Mutating a minibinder against Hsp90

The binder covered a largely helical surface of its target, the molecular chaperone Hsp90 from Bacillota, of which the sequence used here may be a single domain. That surface included a patch of aromatic and aliphatic side chains, a group of acidic residues and cysteine-containing loops.

Target sequence: MNKEILNEVVEFTHELLKTPTCCQELKDVANEWLNAIGSENEKVMTEKYVAELKEDIMPIENLIAFADSKAGQDYFGEKTAKDIVVHSKEIQAQGAQYCDCPACAIVEKILKKCGEIK

Starting binder, 93 residues: GKLLFKKVRAPSEEVVDIVIEMIREEFGDEVEITETVEEKDGKIERWLKVTWKDPSKPPFFVLLEEHEDENGPYTRVRVFRLFGFLFYIEVLQ

Folding the sequences together gives this model.
């Protein structure tokens, strides 16, 4: 990862750490990665960070499938689940590949900057 | 994750037992597993809700969908991790 890309990813990672919708497990891995920059562990921790980001980001079709199911309605409540389906289909039609919640939006920026998604 | 199977050449009622066994092997008594079965467009969907006994941990879900391709029937398995991503609904109108 070149220096300019690394600096941008560090900035996005600090934004991610401030996001209330980001889980503690992802925050922990992000902090481990930040602490590993410049050390012998940087490469291993970058691979771990990218793998965690890929596991956590929500593809828009998966969000629609979940929210448009009994499992999703039980989880969110019927009204909320329907609102999520409508919103997610709208952004999907506009070209969105992932959930647009604050955490997913930042994760998408990071993965694109790393060249891990298009 | 241990749930890396994305496509299994078996009926979903057999695959779901395999998935439940894998979850039990990894997490033991730390989780409760609930199954919901739906039929959409003539196809079976099975949802496993995996709830932690630790209430501070959000659940995760496994979707098993029955499909068919040129090689015959199969079950598609997708893991839905909601860890870390609360869906913000207050900005949706």
């Amino acid at each position: 990862m070149n220096k300019e890309i690394l600096n941008e990813v560090v900035e996005f990672t600090h934004e991610l750490l401030k996001t209330p919708t980001c889980c503690q497990e992802l925050k922990d891995v992000a902090n481990e990665w930040l602490n590993a920059i410049g050390s012998e562990n940087e490469k291993v921790m970058t691979e771990k960070y990218v793998a965690e980001l890929k596991e956590d980001i929500m593809p828009i079709e998966n969000l629609i499938a979940f929210a448009d199911s009994k499992a999703g309605q039980d989880y969110f409540g019927e009204k909320t689940a329907k609102d999520i389906v409508v919103h997610s289909k709208e952004i999907q039609a506009q070209g969105a590949q992932y959930c647009d919640c604050p955490a997913c939006a930042i994760v998408e920026k990071i993965l694109k900057k790393c060249g891990e998604i298009k | 994750g241990k749930l890396l199977f994305k496509k299994v050449r078996a009926p979903s009622e057999e695959v779901v037992d395999i998935v439940i066994e894998m979850i039990r092997e990894e997490f033991g008594d730390e989780v409760e597993i609930t199954e919901t079965v739906e039929e959409k467009d003539g196809k079976i969907e099975r949802w496993l809700k995996v709830t932690w006994k630790d209430p501070s941990k959000p659940p995760f879900f496994v979707l098993l969908e029955e499909h068919e391709d040129e090689n015959g029937p199969y079950t598609r398995v997708r893991v839905f991790r909601l860890f870390g991503f609360l869906f913000y609904i207050e900005v949706l109108q």

All structures and binding effects described here were computed, and none was measured. In the starting model, the binder's strands lay against target residues from N62 to Y75, binder R81 formed salt bridges with the acidic group, and the binder's second helix reached target C23, C101 and H87. Each design was made from the best one so far, called the baseline, and its mutations were carried forward only if it improved on that baseline.

In our computational screen, F83->E/G84->H/L92->F, all in the second helix, was predicted to strengthen binding. Binder G84 had only grazed target T21 and C23, whereas the histidine hydrogen-bonded to the backbone of target D56 and lay against M58, C101 and C104. Binder E83 kept the contact with target C23, and binder F92 added target D83 to the leucine's contacts with I84 and H87. Filling the space beside the glycine was a plausible source of the gain, although no mutation was tested alone. This design became the baseline.

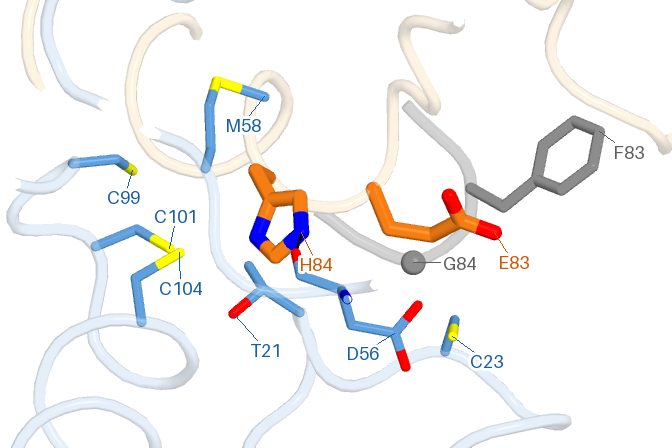
G84->H and F83->E near target C23, D56, M58, C101 and C104, with the old binder laid onto the new pose, old side chains in gray, new ones in orange and target residues in blue. Dashes in these pictures mark polar contacts in a single prediction; a bond that most other predictions lack is treated as absent in the text.

According to the prediction, L63->F/F80->L/I89->V made the binder about as good as before at holding the target. On the third strand, binder F63 settled against target A65, which the leucine had hardly reached. On the fourth, binder L80 kept target F66 and exchanged N62 for M58, while V89 in the binder's second helix kept target F76 but lost Y75. Small gains and losses among these nonpolar side chains may have cancelled, and the baseline was kept.

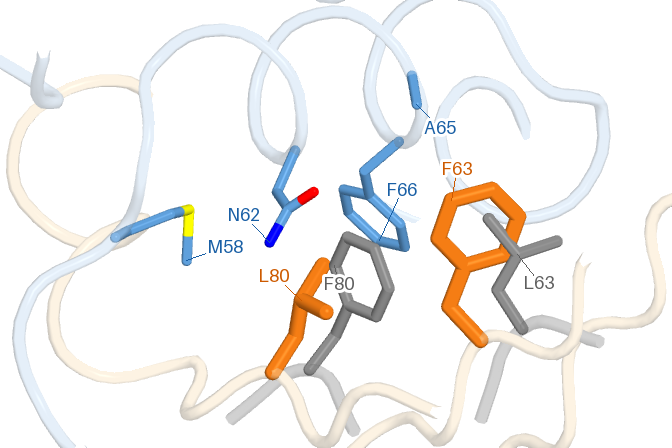
F80->L and L63->F with target M58, N62, A65 and F66.

Introducing E83->Q/F92->M into the binder left its predicted affinity about the same. Glutamine touched target C23 as glutamate had, which suggested that the charge mattered little there. Methionine retained target I84 and H87 but lost D83, so a flexible nonpolar chain seemed able to stand in for the ring. Neither mutation was carried forward.

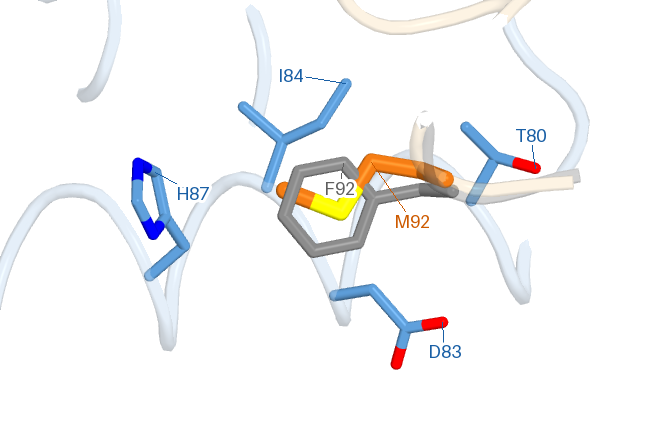
F92->M with target T80, D83, I84 and H87.

When K40->E/L82->Q/L86->D was introduced, the computed verdict was impaired binding. On the first strand, binder K40 had hydrogen-bonded to the backbone of target D68, but glutamate found no lasting partner. In the second helix, binder Q82 gained a hydrogen bond to target Y75 and lost F66, while binder position 86 stayed at the margin. Added negative charge may have been unwelcome near an acidic surface. The baseline stood.

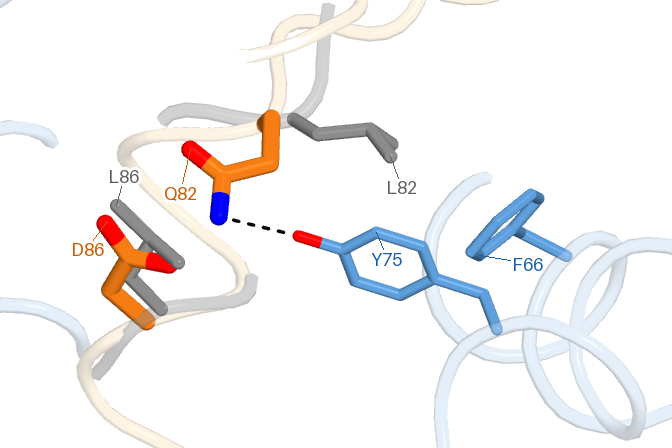
L82->Q and L86->D with target F66 and Y75.

Carrying T36->I/I89->A, the modelled complex appeared more stable than the baseline. Binder T36, on the first strand, had only brushed target K70, whereas isoleucine rested on both K70 and A71. A nonpolar side chain probably suited the alanine and the hydrocarbon part of the lysine. Binder A89 gave up target Y75 but kept F76, which binder Y88 now touched as well. The pair, whose effects could not be separated, entered the baseline.

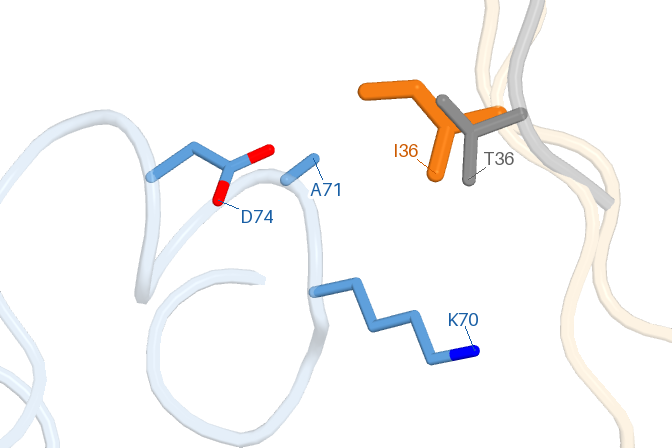
T36->I with target K70, A71 and D74.

R78->K/F85->V/L86->M was predicted to weaken binding. On the fourth strand, lysine preserved the arginine's hydrogen bond to target N62, and in the second helix binder M86 remained peripheral. Binder F85 had sat among target M58, L63, F66 and F76, but valine no longer reached F66, and binder H84 lost its hydrogen bonds to target D56. Poorer filling of this hydrophobic patch was a likely cause, and the design was dropped.

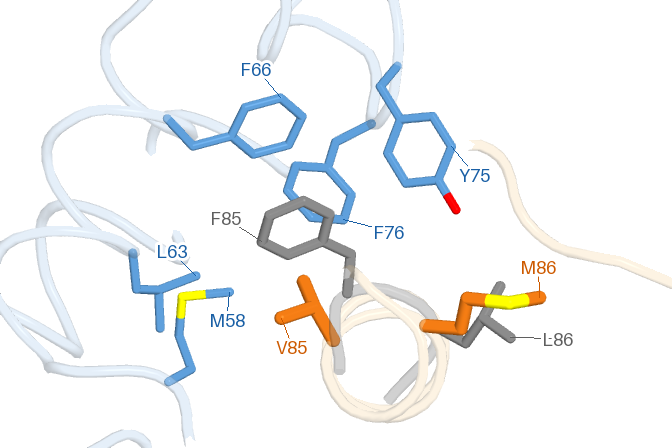
F85->V and L86->M with target M58, L63, F66, Y75 and F76.

By the prediction, F85->Y/Q93->E made the binder worse at holding the target. Tyrosine touched the same target residues as phenylalanine, and the binder's terminal residue 93 only skimmed target T80 in either form. The added hydroxyl may have been costly to bury, or may have shifted neighbouring binder H84, which lost a hydrogen bond to target D56. The baseline was unchanged.

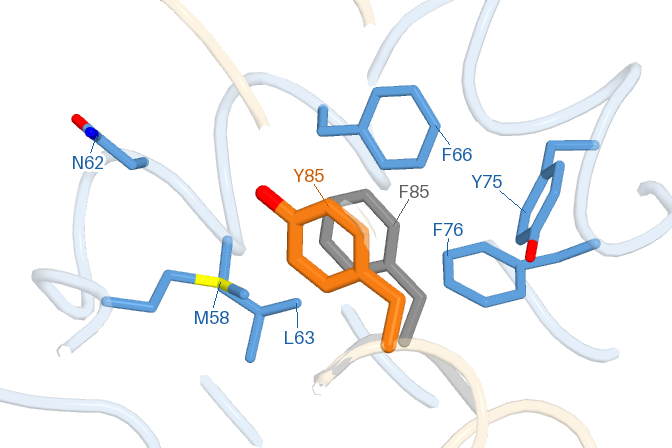
F85->Y with target M58, N62, L63, F66, Y75 and F76.

Introducing F61->L/F85->A lowered the binder's expected affinity. On the third strand, binder L61 still met target F66. Binder A85, however, kept only target F76 and lost M58, L63 and F66, while binder Y88 drew away from target F76 and C101. Removing the ring at position 85 looked the more damaging change, and neither mutation was kept.

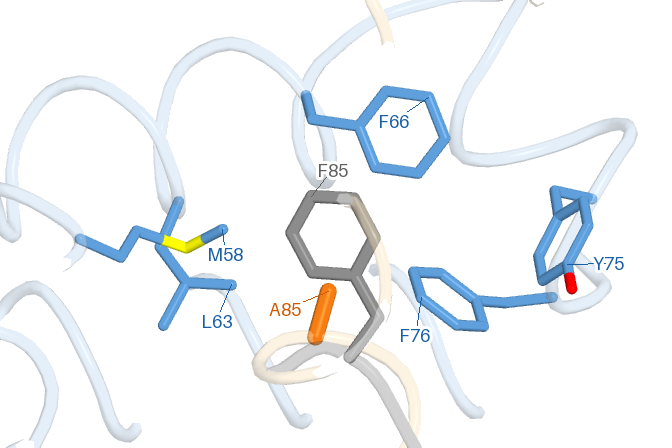
F85->A with target M58, L63, F66, Y75 and F76.

With R81->N/F92->L, the predicted result was weaker binding. Binder R81, on the fourth strand, had formed salt bridges with target E25, E52 and D56, whereas the short, neutral asparagine scarcely reached the surface. Binder L92 kept target I84 and H87 but lost D83 and a backbone hydrogen bond to target T80. Loss of charge pairing was the readiest explanation, though the leucine may have contributed. The design was set aside.

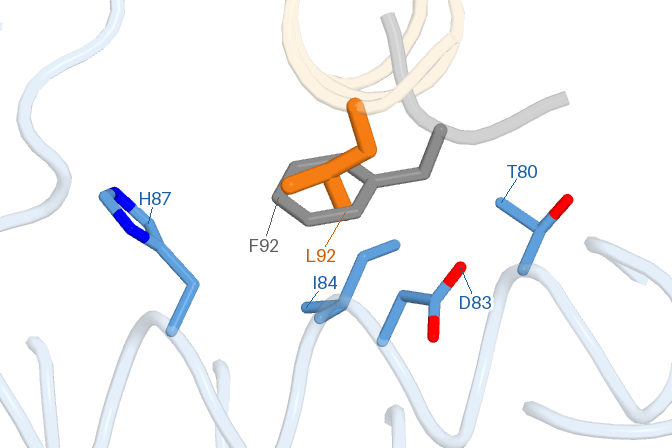
F92->L with target T80, D83, I84 and H87.

The modelled complex carrying L63->S/H84->D appeared less stable than the baseline. Binder position 63 lost only a marginal contact with target A65. Binder D84 kept target M58 but lost the histidine's hydrogen bonds to target D56 and its contacts with C99, C101 and C104. Binder R81 also lost its salt bridges to target E52 and D56. A carboxylate so near the acidic group was probably repelled, and the baseline stayed.

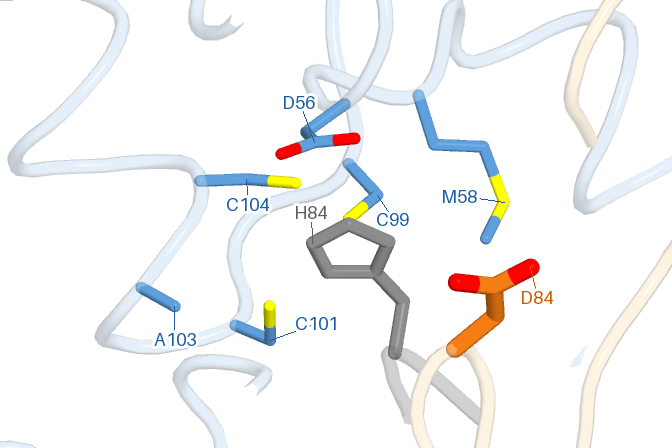
H84->D with target D56, M58, C99, C101, A103 and C104.

In the screen, K43->R/H84->E/F85->M was predicted to weaken binding. Binder position 43, on the second strand, had no lasting target contact before or after, and binder M85 reached the same residues as phenylalanine. Binder E84 touched target C101 and C104 but lost D56, M58 and C99. This again suggested that an acid could not replace a histidine able to donate hydrogen bonds to target D56. The mutations were discarded.

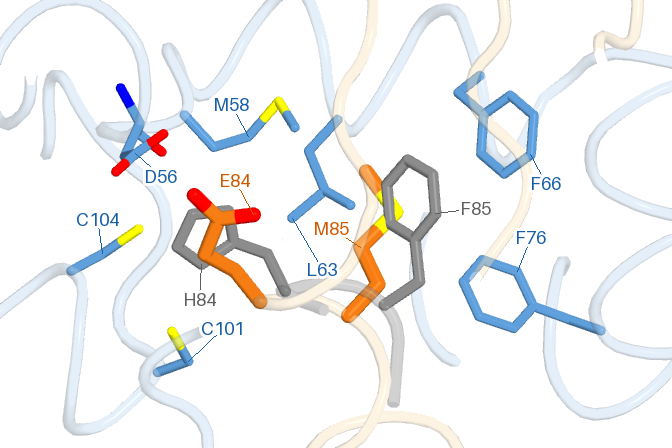
H84->E and F85->M with target D56, M58, L63, F66, F76, C101 and C104.

According to the prediction, F80->W/L86->F/F87->I made the binder far worse at holding the target. Binder W80 kept target N62 and F66, and binder F86 remained at the edge. In the second helix, binder F87 had rested on target C101 and P102, but isolutaine lay against P20 and T21 instead. Binder W47 lost target A65, and binder H84 lost target M58 and a hydrogen bond to D56. Crowding by tryptophan and loss of the ring at position 87 could both have mattered. The baseline was retained.

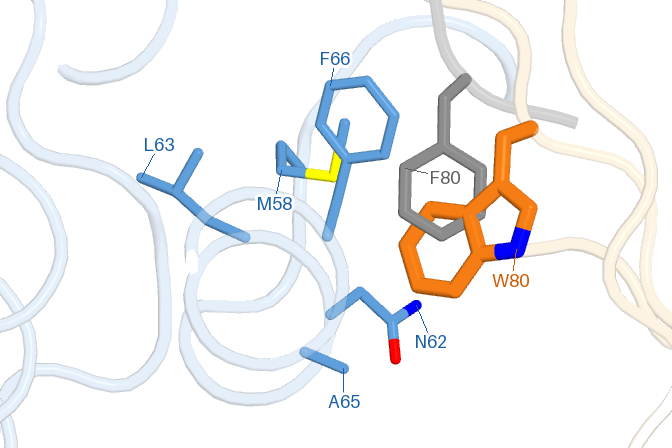
F80->W with target M58, N62, L63, A65 and F66.

Introducing F61->Y/L82->K/F85->Y lowered the computed affinity. Binder Y61 added target A71, Y75 and a hydrogen bond to D74, and binder Y85 also reached target Y75. Against that, binder K82 lost the leucine's contact with target Y75, binder R81 lost target E52, and binder H84 lost a hydrogen bond to target D56, as it had with the earlier F85->Y. The new contacts apparently did not compensate, and the design was not kept.

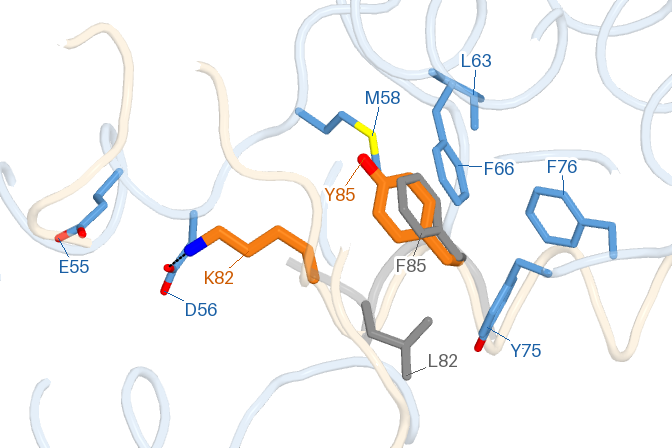
F85->Y and L82->K with target E55, D56, M58, L63, F66, Y75 and F76.

When L82->G was introduced, the computed verdict was improved binding. The leucine had lain against target Y75, which glycine hardly touched, but binder P59, F61 and F85 all came into contact with that ring. Removing the side chain may have let its neighbours close in, whereas glutamine and lysine had still occupied the space. Similar contacts had appeared in poorer designs, so they were at most a partial explanation. G82 joined the baseline.

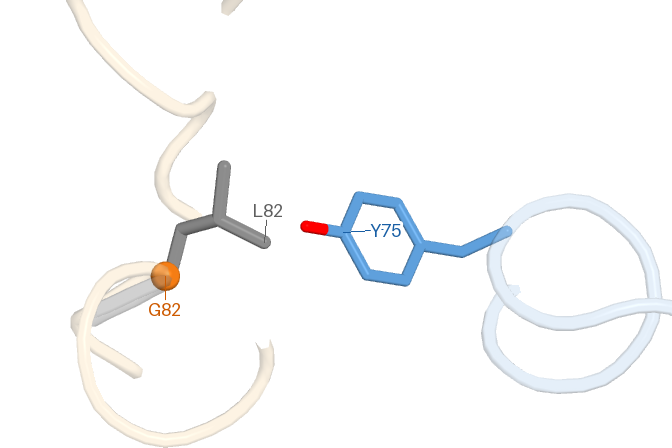
L82->G with target Y75.

Carrying F80->I/F85->M/F92->L, the modelled complex appeared far less stable than the baseline. Binder I80 and M85 kept the target partners of the phenylalanines, while binder L92 held only target I84 and lost D83 and H87. Binder Y88 also lost its packing and hydrogen bond with target C101. The aliphatic chains may have fitted less closely than the flat rings, even where they reached the same residues. The baseline stood.

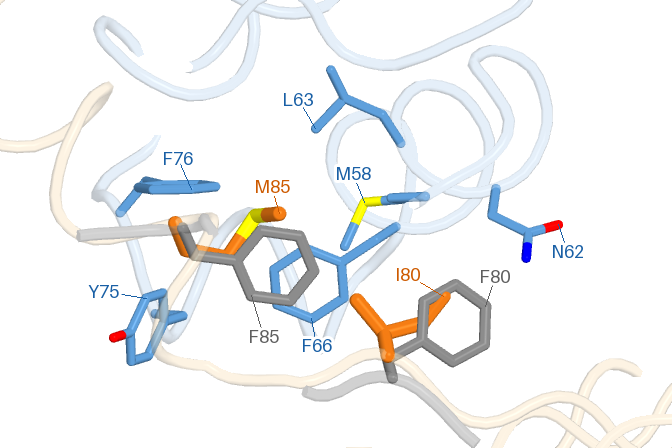
F85->M and F80->I with target M58, N62, L63, F66, Y75 and F76.

W52->Y was predicted to weaken binding. This position on the binder's second strand made no sustained contact with the target in either form. Binder R81 lost its salt bridge to target E52, but the contacts did not explain how the mutation led to that. The tryptophan was kept.

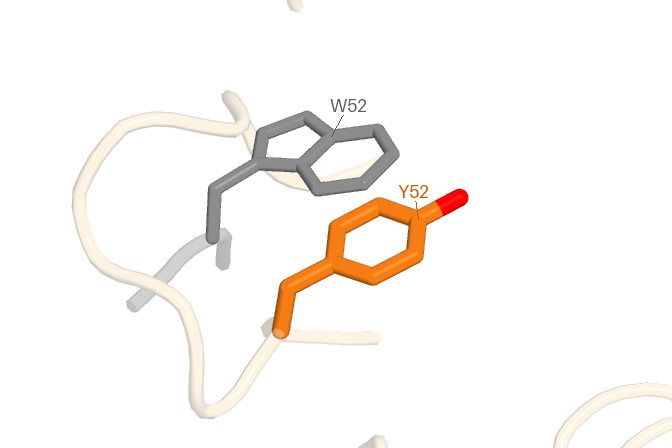
W52->Y, with no target residue close enough to be drawn.

In the prediction, I36->L/F80->W left the binder far worse at holding the target. Binder L36 kept target A71 and exchanged K70 for D74. Binder W80 added target M58 and a hydrogen bond to the backbone of N62, yet binder W47, R81 and E83 lost target A65, E52 and C23, respectively. Both designs containing W80 had fared very poorly, which suggested that its bulk displaced other parts of the interface, although it was never tested alone. The design was dropped.

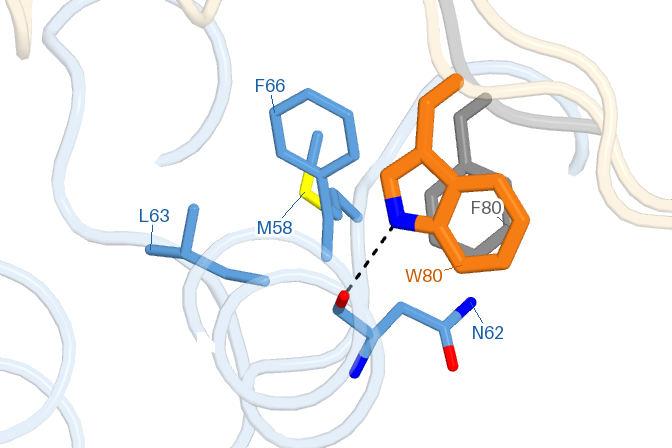
F80->W with target M58, N62, L63 and F66.

Introducing S12->T/F87->Y raised the binder's predicted affinity. Binder position 12, in the first helix, had no lasting target contact either way. Binder Y87 rested on target C101 and P102 as phenylalanine had, while binder R78, F80 and E83 gained packing against target N62, M58 and T21, respectively. A subtle reseating was possible, but the contacts of the mutated residues did not account for the gain. Both mutations were carried forward.

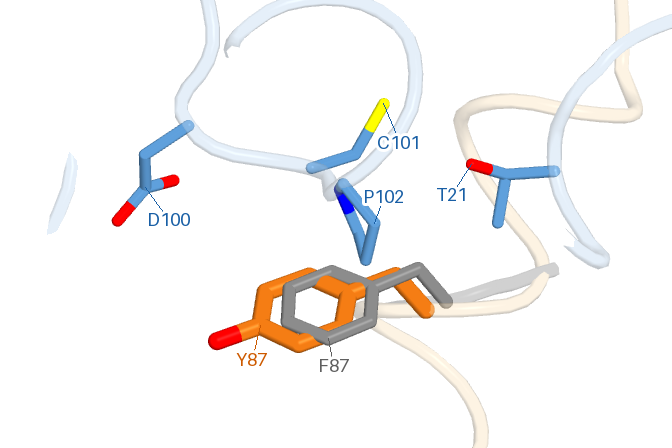
F87->Y with target T21, D100, C101 and P102.

That design was the best overall and was predicted to bind far better than the start. It carried S12->T/T36->I/L82->G/F83->E/G84->H/F87->Y/I89->A/L92->F.

Final sequence: GKLLFKKVRAPTEEVVDIVIEMIREEFGDEVEITEIVEEKDGKIERWLKVTWKDPSKPPFFVLLEEHEDENGPYTRVRVFRGEHFLYYAEVFQ

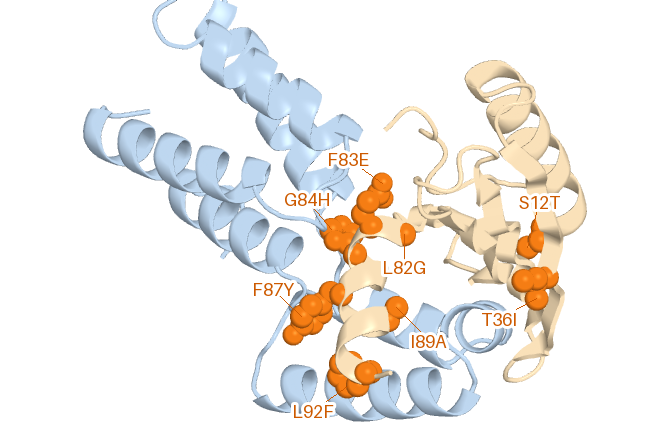
The whole final complex, with the target in pale blue, the binder in pale orange and side chains that differ from the start as orange spheres.

The predictions favored a binder that covered the target's hydrophobic patch around M58, L63, F66, Y75 and F76 with phenylalanines at positions 80 and 85, supported by binder W47 and F61. Against the target's acidic group they favored arginine at binder position 81 and a hydrogen-bonding histidine at 84. Aromatic rings at binder positions 87 and 88 suited the region around target C101, and phenylalanine or perhaps methionine at 92 suited target I84 and H87. Glycine was preferred at binder position 82, as was alanine at 89 when paired with isoleucine at 36.

The predictions disfavored acids at binder position 84, loss of the charge at 81, tryptophan at 80, long polar side chains at 82 and every replacement tried for F85, although all of this evidence came from combined mutations. They also favored keeping binder W52 over tyrosine, despite its lack of direct contact with the target.